Interviewer: The target is a protein adenylyltransferase from Methanomicrobiales: MVSIAVTTIIRKGRGGEDLRRLEEHLTILRESFGVRRIGIFGSVARGEETPASDIDILVEFARGRATFQNFMSLIAYLEDLFGRKVDVVTTGGIDPYLRPYTLREVIWCEA

The starting antibody Fv, with its heavy chain (HC) and light chain (LC) each numbered sequentially, is: VH: QVQLQESGPGLVAPSQSLSITCTVSGFSLTSYSVNWVRQPPGKGLEWLGMIRVSGNTIYNSALKSRLSISKDNSKSQVFLKMNSLHTDDTARYYCARLSPFSPAYWGQGTTLTVSS VL: DIVLTQSPASLSASVGETVTITCRASGNVNILLAWYQQKQGKSPQLLVYSASKLADGVPSRFSGSGSGTQYSLKINSLQPEDFGSYYCQHLFMFPWTFGGGTKLEIK

Modelled complex:
Amino acid sequence: MVSIAVTTIIRKGRGGEDLRRLEEHLTILRESFGVRRIGIFGSVARGEETPASDIDILVEFARGRATFQNFMSLIAYLEDLFGRKVDVVTTGGIDPYLRPYTLREVIWCEA
Amino acid sequence: QVQLQESGPGLVAPSQSLSITCTVSGFSLTSYSVNWVRQPPGKGLEWLGMIRVSGNTIYNSALKSRLSISKDNSKSQVFLKMNSLHTDDTARYYCARLSPFSPAYWGQGTTLTVSS
Amino acid sequence: DIVLTQSPASLSASVGETVTITCRASGNVNILLAWYQQKQGKSPQLLVYSASKLADGVPSRFSGSGSGTQYSLKINSLQPEDFGSYYCQHLFMFPWTFGGGTKLEIK
């Protein structure tokens, strides 16, 4: 569980700008791509990103929306939004060995 | 200033292969995807595919078996290859930087004629 | 695939008239829609993106509108330079298809 104070610190850094940008698009993400939840994990969430770092995105799709076409379209949308490579993982697709670590570090966009 | 410019062979015989180069300036291929679009004479526009910043590609399914898009980030070049050409592939070919929420930029296009 | 149907396919109008071109999508494209003008022998030129945002340098007599599956391009007070072909394109789900085009001719 990430405290409010830790979340506030992360939101002020480079990862905070990435997260804010993602939050600005939540309406399209929910309504058009069927996103139930979306968040940032990995180096960006840990405050370790560089300008060249990929952005690791964790997504939960609404029922029936985890299709190949929807997934590929979402990746392209996010890459255009961030202007750099984006790696998208679904909640059901997390590597089992990494799942507890990923879920612990993810910073979800606020609804 | 964003610019894209296509360069291709002009005339190719049926059954041979097409190779077109798109040279870009004013932006980095590590930050923006590039799209290919064609337009047969007197007809509408047809999206062919995209190469993402990652280098991964998406193709128009009708042409997927014959298309290959690649790039060289350091040279600011994107490449379109198409195999097994037939006369229906005669068209003007464009590369374009397209975006769902920002301006689009198009090259001038290069004409391909497929004829024996 | 999302199919875009433009109406009308061709249109004759006089300078000074107001015209509207429509683009109907076979599925929701969520304002991720662009309009292009293409003059004979030239590449497409962007007029509108995100359904309603005017591209730089485009005269204010052009306007885009719509949501969901229904979109329109309106040209107020046609000028001689406005005659040509117009295309819509969606940029939502792949493939990023174009409409069939509308040819705007001088009456």
């Amino acid at each position: 569980m990430v405290s409010i104070a830790v979340t506030t610190i992360i939101r002020k850094g480079r990862g905070g700008e990435d997260l804010r940008r993602l939050e600005e698009h939540l309406t399209i993400l929910r309504e058009s791509f069927g996103v139930r939840r979306i968040g940032i994990f990995g180096s960006v969430a840990r405050g370790e990103e560089t300008p060249a770092s990929d952005i690791d995105i964790l997504v939960e799709f609404a029922r029936g929306r985890a299709t190949f076409q929807n997934f590929m379209s979402l990746i392209a949308y996010l890459e255009d939004l961030f202007g750099r490579k984006v790696d998208v993982v679904t909640t059901g697709g997390i590597d089992p060995y990494l799942r507890p670590y990923t879920l612990r570090e993810v910073i979800w966009c606020e609804a | 200033q964003v610019q894209l410019q296509e360069s291709g062979p002009g005339l190719v015989a049926p059954s041979q292969s097409l190779s077109i180069t798109c040279t870009v300036s004013g932006f980095s291929l590590t930050s923006y995807s590039v799209n290919w679009v064609r337009q047969p004479p007197g007809k509408g526009l047809e999206w062919l595919g995209m190469i993402r910043v990652s280098g991964n590609t998406i193709y128009n399914s009708a042409l997927k078996s014959r298309l290959s898009i690649s790039k060289d980030n350091s040279k600011s070049q994107v490449f379109l290859k198409m195999n097994s050409l037939h006369t229906d592939d005669t068209a003007r070919y464009y590369c374009a930087r397209l975006s769902p929420f920002s301006p689009a930029y198009w090259g001038q296009g290069t004409t391909l004629t497929v004829s024996s | 695939d999302i199919v875009l149907t433009q109406s009308p396919a061709s249109l004759s109008a006089s300078v000074g008239e107001t015209v509207t071109i429509t683009c109907r999508a076979s599925g929701n494209v969520n304002i991720l829609l662009a309009w292009y003008q293409q003059k004979q022998g030239k590449s497409p030129q962007l007029l509108v993106y995100s359904a309603s945002k005017l591209a730089d340098g485009v005269p204010s007599r052009f306007s885009g509108s719509g949501s969901g599956t229904q979109y329109s391009l309106k040209i107020n007070s046609l000028q001689p330079e406005d005659f040509g072909s117009y295309y819509c394109q969606h940029l939502f789900m792949f493939p990023w298809t174009f409409g069939g085009g509308t040819k705007l001719e001088i009456k």

Designer: All structures and binding outcomes here are computed by a model rather than measured.

Interviewer: Do HC V53A, L98Q and S99R together make a better or a worse binder?

Designer: A much worse one, by prediction. In the starting design, HC V53 in CDR-H2 rests against target E79 and K85. In CDR-H3, L98 grazes target D80 and S99 hydrogen-bonds to it. The variant has no reliable pose, so its contacts are unknown and no single substitution can be blamed.

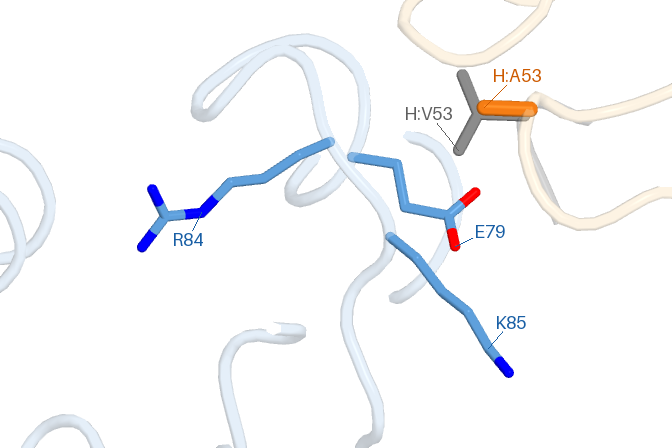
HC V53A, laid onto the earlier pose near target E79, R84 and K85, with the old side chain gray, the new one orange and target residues blue. Here and below, any dashes link polar atoms that lie close in one sampled model; a bond that most other predictions lack is treated as absent in the text.

Interviewer: Should I expect HC S31M with LC F92V and P95L to boost binding?

Designer: No, expect a steep decline. HC S31 in CDR-H1 hydrogen-bonds to the target's G83 backbone. In CDR-L3, F92 lies against target S32 and F33, and P95 brushes Q69. Losing a hydroxyl, an aromatic ring or proline's rigidity could each matter, but the model cannot place this variant with confidence.

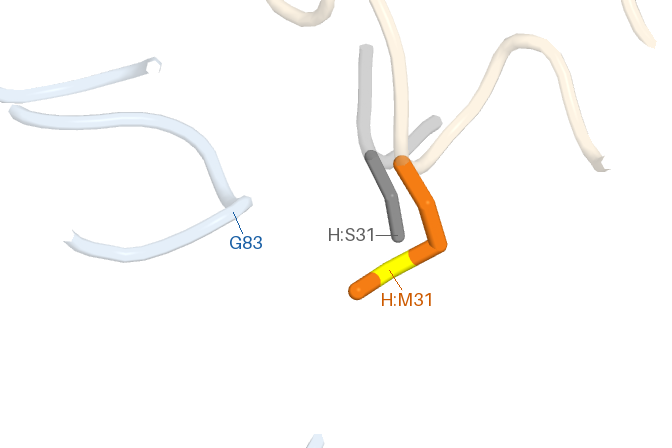
HC S31M, laid onto the earlier pose beside target G83.

Interviewer: Does HC P100D undermine what the incumbent, still the starting design, does well?

Designer: Yes, predicted binding weakens. HC P100 in CDR-H3 sits against target Y77 and D80. No dependable pose emerges for aspartate, but I infer that a compact, nonpolar ring suits this spot and helps hold the loop's shape.

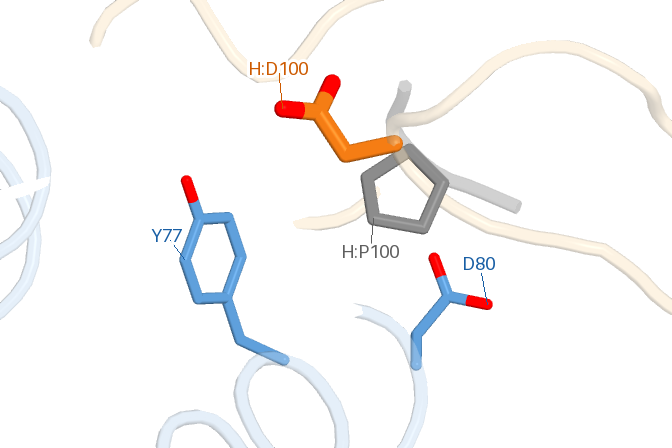
HC P100D with target Y77 and D80.

Interviewer: How do you assess HC L98F with LC M93K and F94L, better or worse?

Designer: Far worse, the model predicts. HC L98 only skims target D80. In CDR-L3, M93 contacts target Q69 and N70, while F94 covers M72, S73 and A76 and makes backbone hydrogen bonds to Q69 and S73. With the new pose uncertain, I cannot separate the three effects.

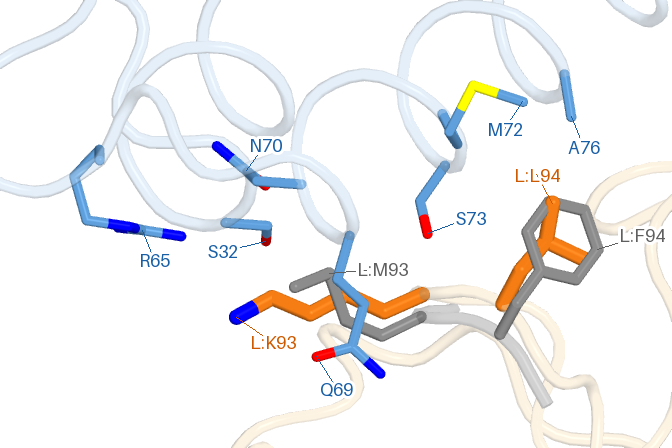
LC F94L and M93K, laid onto the earlier pose near target Q69, N70, M72, S73 and A76.

Interviewer: Is HC F101Y likely to strengthen binding?

Designer: No, a large drop is predicted. HC F101 in CDR-H3 nestles among target H25, Y77, D80 and L81. Tyrosine adds only a hydroxyl, yet no convincing pose remains. The site may lack room for that group, or a partner to compensate for burying it.

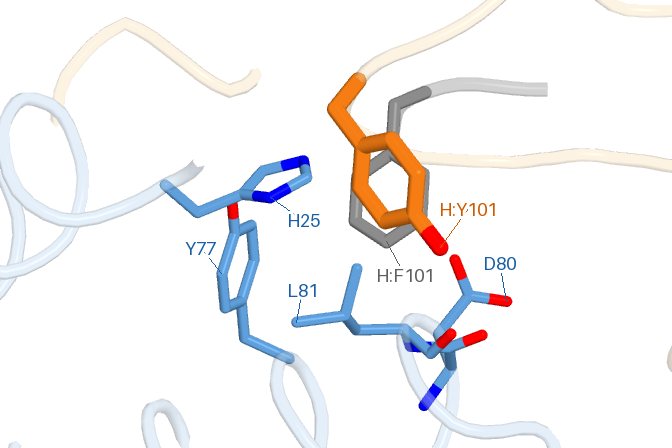
HC F101Y with target H25, Y77, D80 and L81.

Interviewer: Do HC V53I, LC M93L and LC F94L undermine the incumbent?

Designer: No, they are predicted to build on it, and all three carry forward. The longer HC I53 keeps target E79 and K85 and also reaches G83 and R84. LC L93 retains Q69 but loses N70. LC L94 gives up phenylalanine's packing while preserving the backbone hydrogen bonds to Q69 and S73. The extra reach of I53 may help, though this round does not isolate it. F94L also appears in round four, so it evidently does not ruin a design by itself.

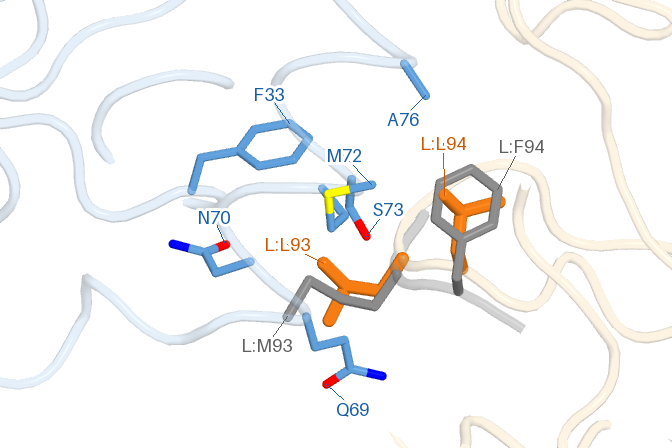
LC F94L and M93L with target F33, Q69, N70, M72, S73 and A76.

Interviewer: Would HC S54L with LC W96K leave us with a better or a worse binder?

Designer: A considerably worse one, as modelled. HC S54 in CDR-H2 leans on target K85, and LC W96 in CDR-L3 just touches D80. Lysine might seem a natural partner for that aspartate, but no trustworthy pose supports the pairing. Removing the large ring or enlarging the serine could be responsible.

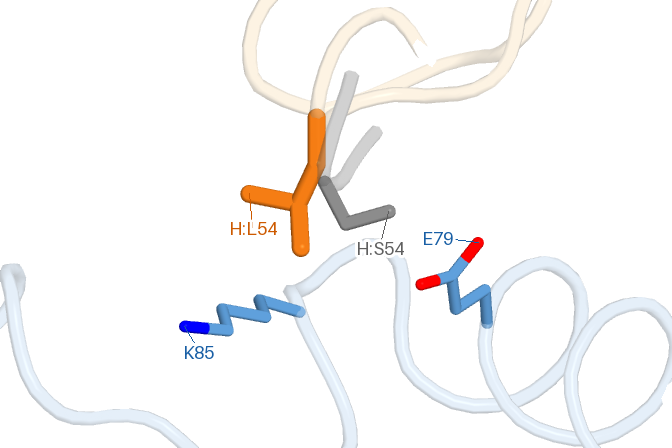
HC S54L with target E79 and K85.

Interviewer: Should I expect a boost from HC S54D, HC S99M and LC L94T?

Designer: No, expect a sharp decline. In the incumbent, HC S54 meets target K85, HC S99 now only grazes D80, and the LC L94 backbone bonds to Q69 and S73. Aspartate could attract K85, but target E79 is nearby too. The variant's placement is too uncertain to explain the loss.

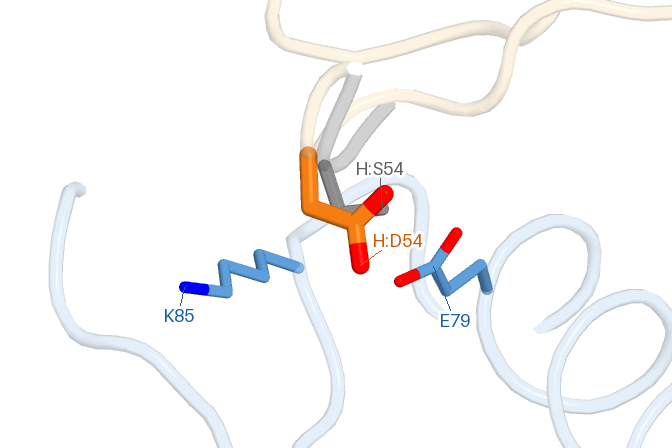
HC S54D, laid onto the earlier pose near target E79 and K85.

Interviewer: Do HC S31N and I58K compromise the incumbent's strengths?

Designer: Yes, severely, according to the prediction. HC S31 supplies the hydrogen bond to the target's G83 backbone, while I58 in CDR-H2 has no steady contact in this incumbent. Asparagine changes the bonding geometry and lysine adds a charge, but without a credible pose either could be the cause.

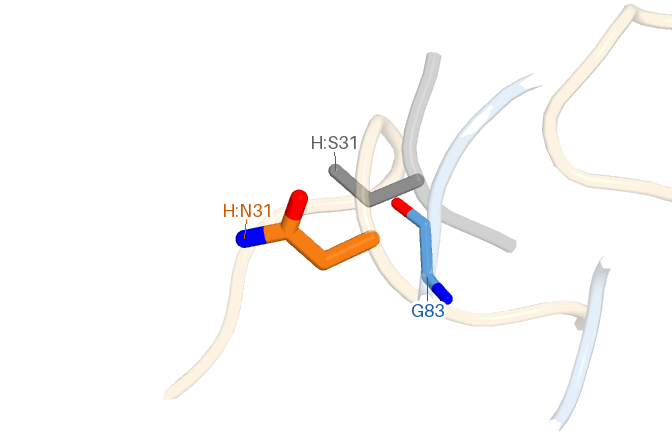
HC S31N beside target G83.

Interviewer: What about HC R52S with F101M, a better binder or a worse one?

Designer: A better one, by prediction, and the pair joins the incumbent. HC R52 in CDR-H2 lies against target I75, whereas the small serine only brushes M72. HC M101 loses target H25 but keeps Y77, D80 and L81, and its backbone hydrogen-bonds to D80. Elsewhere, HC I58 gains F68 and P100 adds A76, while I53 loses R84 and S54 loses K85. Removing a bulky arginine and introducing a flexible methionine may let the loops settle against the target helix, though the credit cannot be divided.

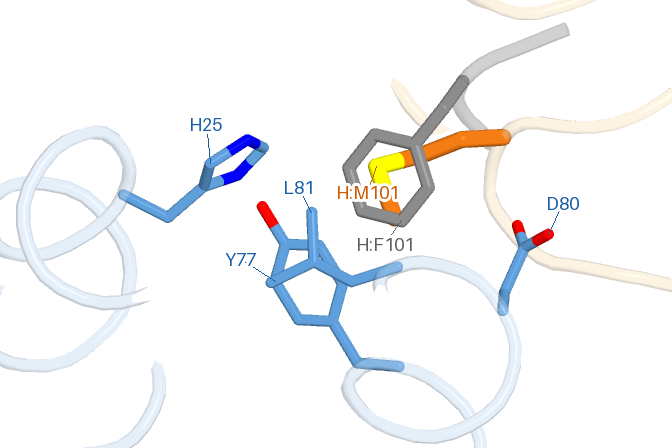
HC F101M with target H25, Y77, D80 and L81.

Interviewer: Will HC P100L with LC L32E and L94Q improve binding?

Designer: No, a major decline is expected. HC P100 fits against target A76, Y77 and D80, and LC L32 in CDR-L1 also contacts Y77. LC L94 now touches M72 alongside its backbone bonds. The new pose is unresolved, but replacing both leucines with polar residues and losing the proline plausibly spoils this nonpolar packing.

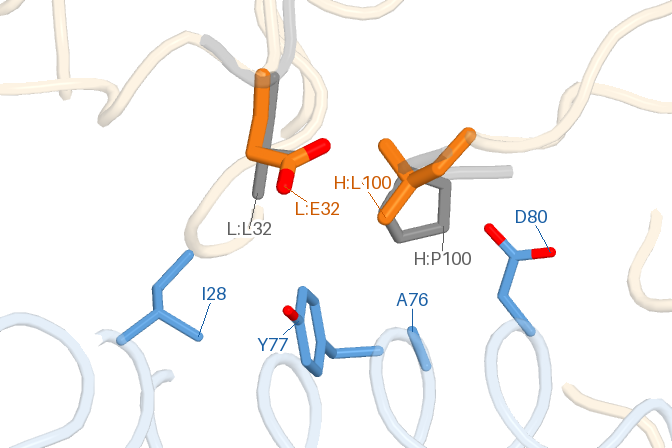
HC P100L and LC L32E, laid onto the earlier pose near target I28, A76, Y77 and D80.

Interviewer: Does LC W96H undercut the incumbent?

Designer: Yes, the modelled binding is weaker. LC W96 now rests on target A76, and the smaller histidine makes no lasting contact. HC I58 loses F68, P100 loses A76, and M101 loses its backbone bond to D80. HC I53 gains G83 and R84, and S54 bonds to E79, apparently without compensating. I infer that tryptophan's bulk supports the neighboring loops as well as touching the target.

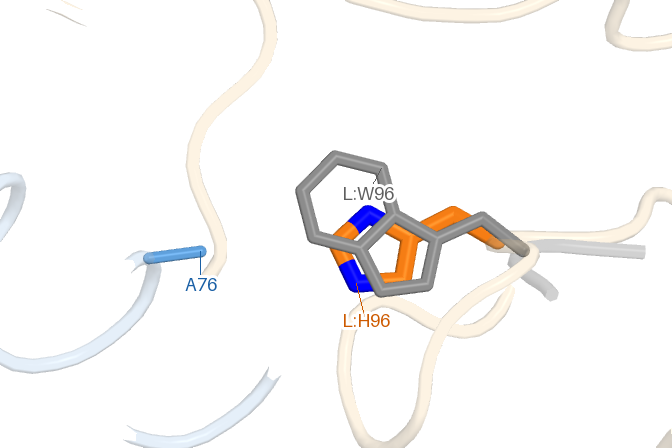
LC W96H beside target A76.

Interviewer: Do HC S99R and LC P95A make the binder better or worse?

Designer: Much worse, in the prediction. Where HC S99 skims target D80, arginine packs against it and hydrogen-bonds to its backbone. LC A95 loses proline's light touch on Q69. The pose shifts: HC S33 gains hydrogen bonds to D80, but I53 trades K85 for G83, I58 loses F68 and P100 loses A76. New hydrogen bonds may not repay disturbed packing, although either substitution could drive the shift.

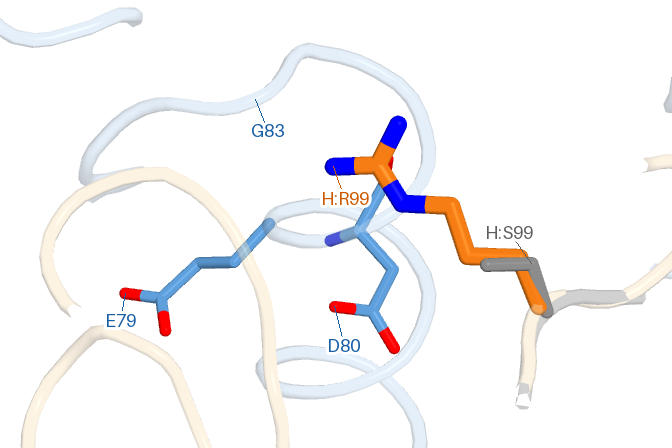
HC S99R with target E79, D80 and G83, the old binder laid onto the new pose.

Interviewer: Should HC S52T, HC I53L and LC L93Y give binding a boost?

Designer: No, expect a large fall. HC T52 grazes target E79 as well as M72, and L53 keeps isoleucine's contacts with E79 and K85. LC L93 now touches target F33 and N70; tyrosine keeps F33, exchanges N70 for Q69 and hydrogen-bonds to R65. Those changes look harmless, but HC I58 loses F68, P100 loses A76, and S102 loses its backbone bond to D80. These indirect losses may account for the result.

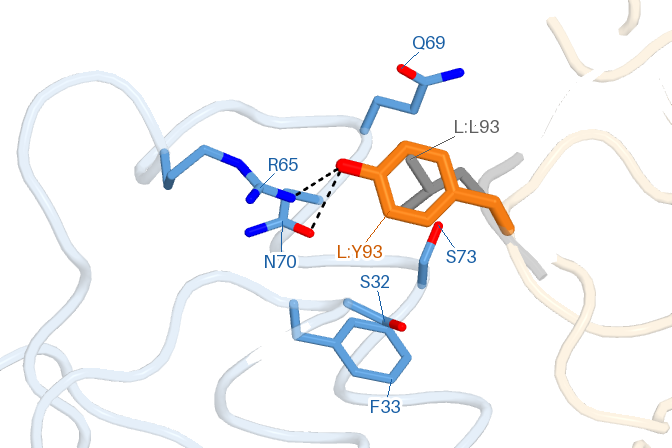
LC L93Y with target S32, F33, R65, Q69, N70 and S73.

Interviewer: Does HC S99E undermine what the incumbent does well?

Designer: No, it is predicted to improve on it, and it is kept. Serine's glancing contact with target D80 becomes real packing with glutamate. That also brings two negative charges close together, which would normally be unfavorable, so the contacts do not fully explain the gain. Length alone is no clear answer, since methionine and arginine here appear in poor designs, albeit with other substitutions.

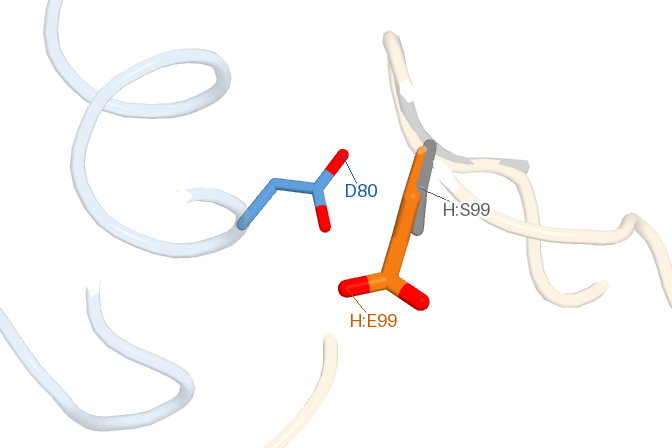
HC S99E beside target D80.

Interviewer: Is the binder better or worse with HC S102N, LC F92L and LC L94W?

Designer: Predicted to be far worse. HC S102 in CDR-H3 hydrogen-bonds to target D80 through both backbone and side chain. LC F92 covers target S32 and F33, and L94 touches M72 while its backbone bonds to S73. Resizing all three could disrupt that fit, but the model finds no firm pose to show how.

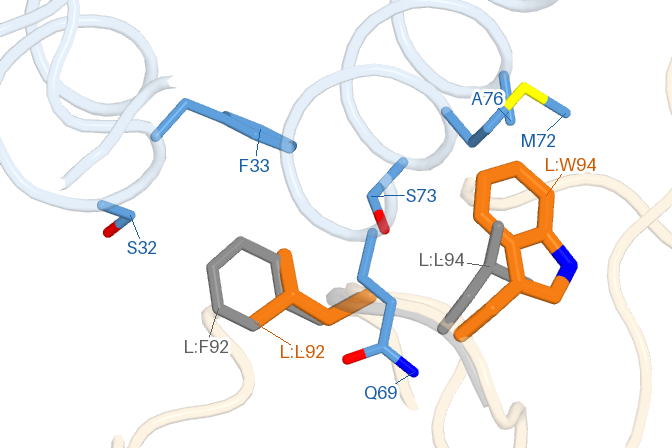
LC L94W and F92L, laid onto the earlier pose near target S32, F33, Q69, M72, S73 and A76.

Interviewer: Which design comes out best overall?

Designer: The one carrying HC R52S, V53I, S99E and F101M with LC M93L and F94L. It has a confidently modelled interface and far better predicted binding than the start.

Its sequence is: VH: QVQLQESGPGLVAPSQSLSITCTVSGFSLTSYSVNWVRQPPGKGLEWLGMISISGNTIYNSALKSRLSISKDNSKSQVFLKMNSLHTDDTARYYCARLEPMSPAYWGQGTTLTVSS VL: DIVLTQSPASLSASVGETVTITCRASGNVNILLAWYQQKQGKSPQLLVYSASKLADGVPSRFSGSGSGTQYSLKINSLQPEDFGSYYCQHLFLLPWTFGGGTKLEIK

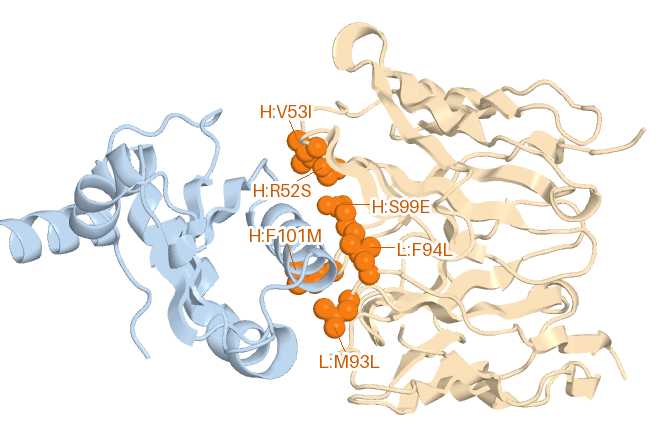
The whole final complex, with the target pale blue, the binder pale orange and side chains that differ from the start as orange spheres.

Interviewer: What does this target want from a binder?

Designer: The predictions favor close, largely nonpolar packing along the target's helical stretch from F68 to L81, with hydrogen bonds at D80 and S73. CDR-H3 holds the center: proline at HC 100 against A76 and Y77, methionine at 101 against Y77 and L81, and serine at 102 bonding to D80. Glutamate is favored at HC 99 despite its charge.

Around that, the best design has a small serine at HC 52, isoleucine at HC 53 for target E79 and K85, and isoleucine at HC 58 for F68. LC W96 provides bulk at A76, L32 meets Y77, and N30 bonds to S32. LC F92 and L93 cover F33, while L94 meets M72 and bonds to S73 through its backbone.

The clearest things to avoid are aspartate at HC 100, tyrosine at HC 101 and histidine at LC 96, each predicted to weaken binding on its own. Evidence against the other rejected substitutions comes only from combinations. The predictions also discourage gaining new hydrogen bonds at the expense of packing on target F68 and A76.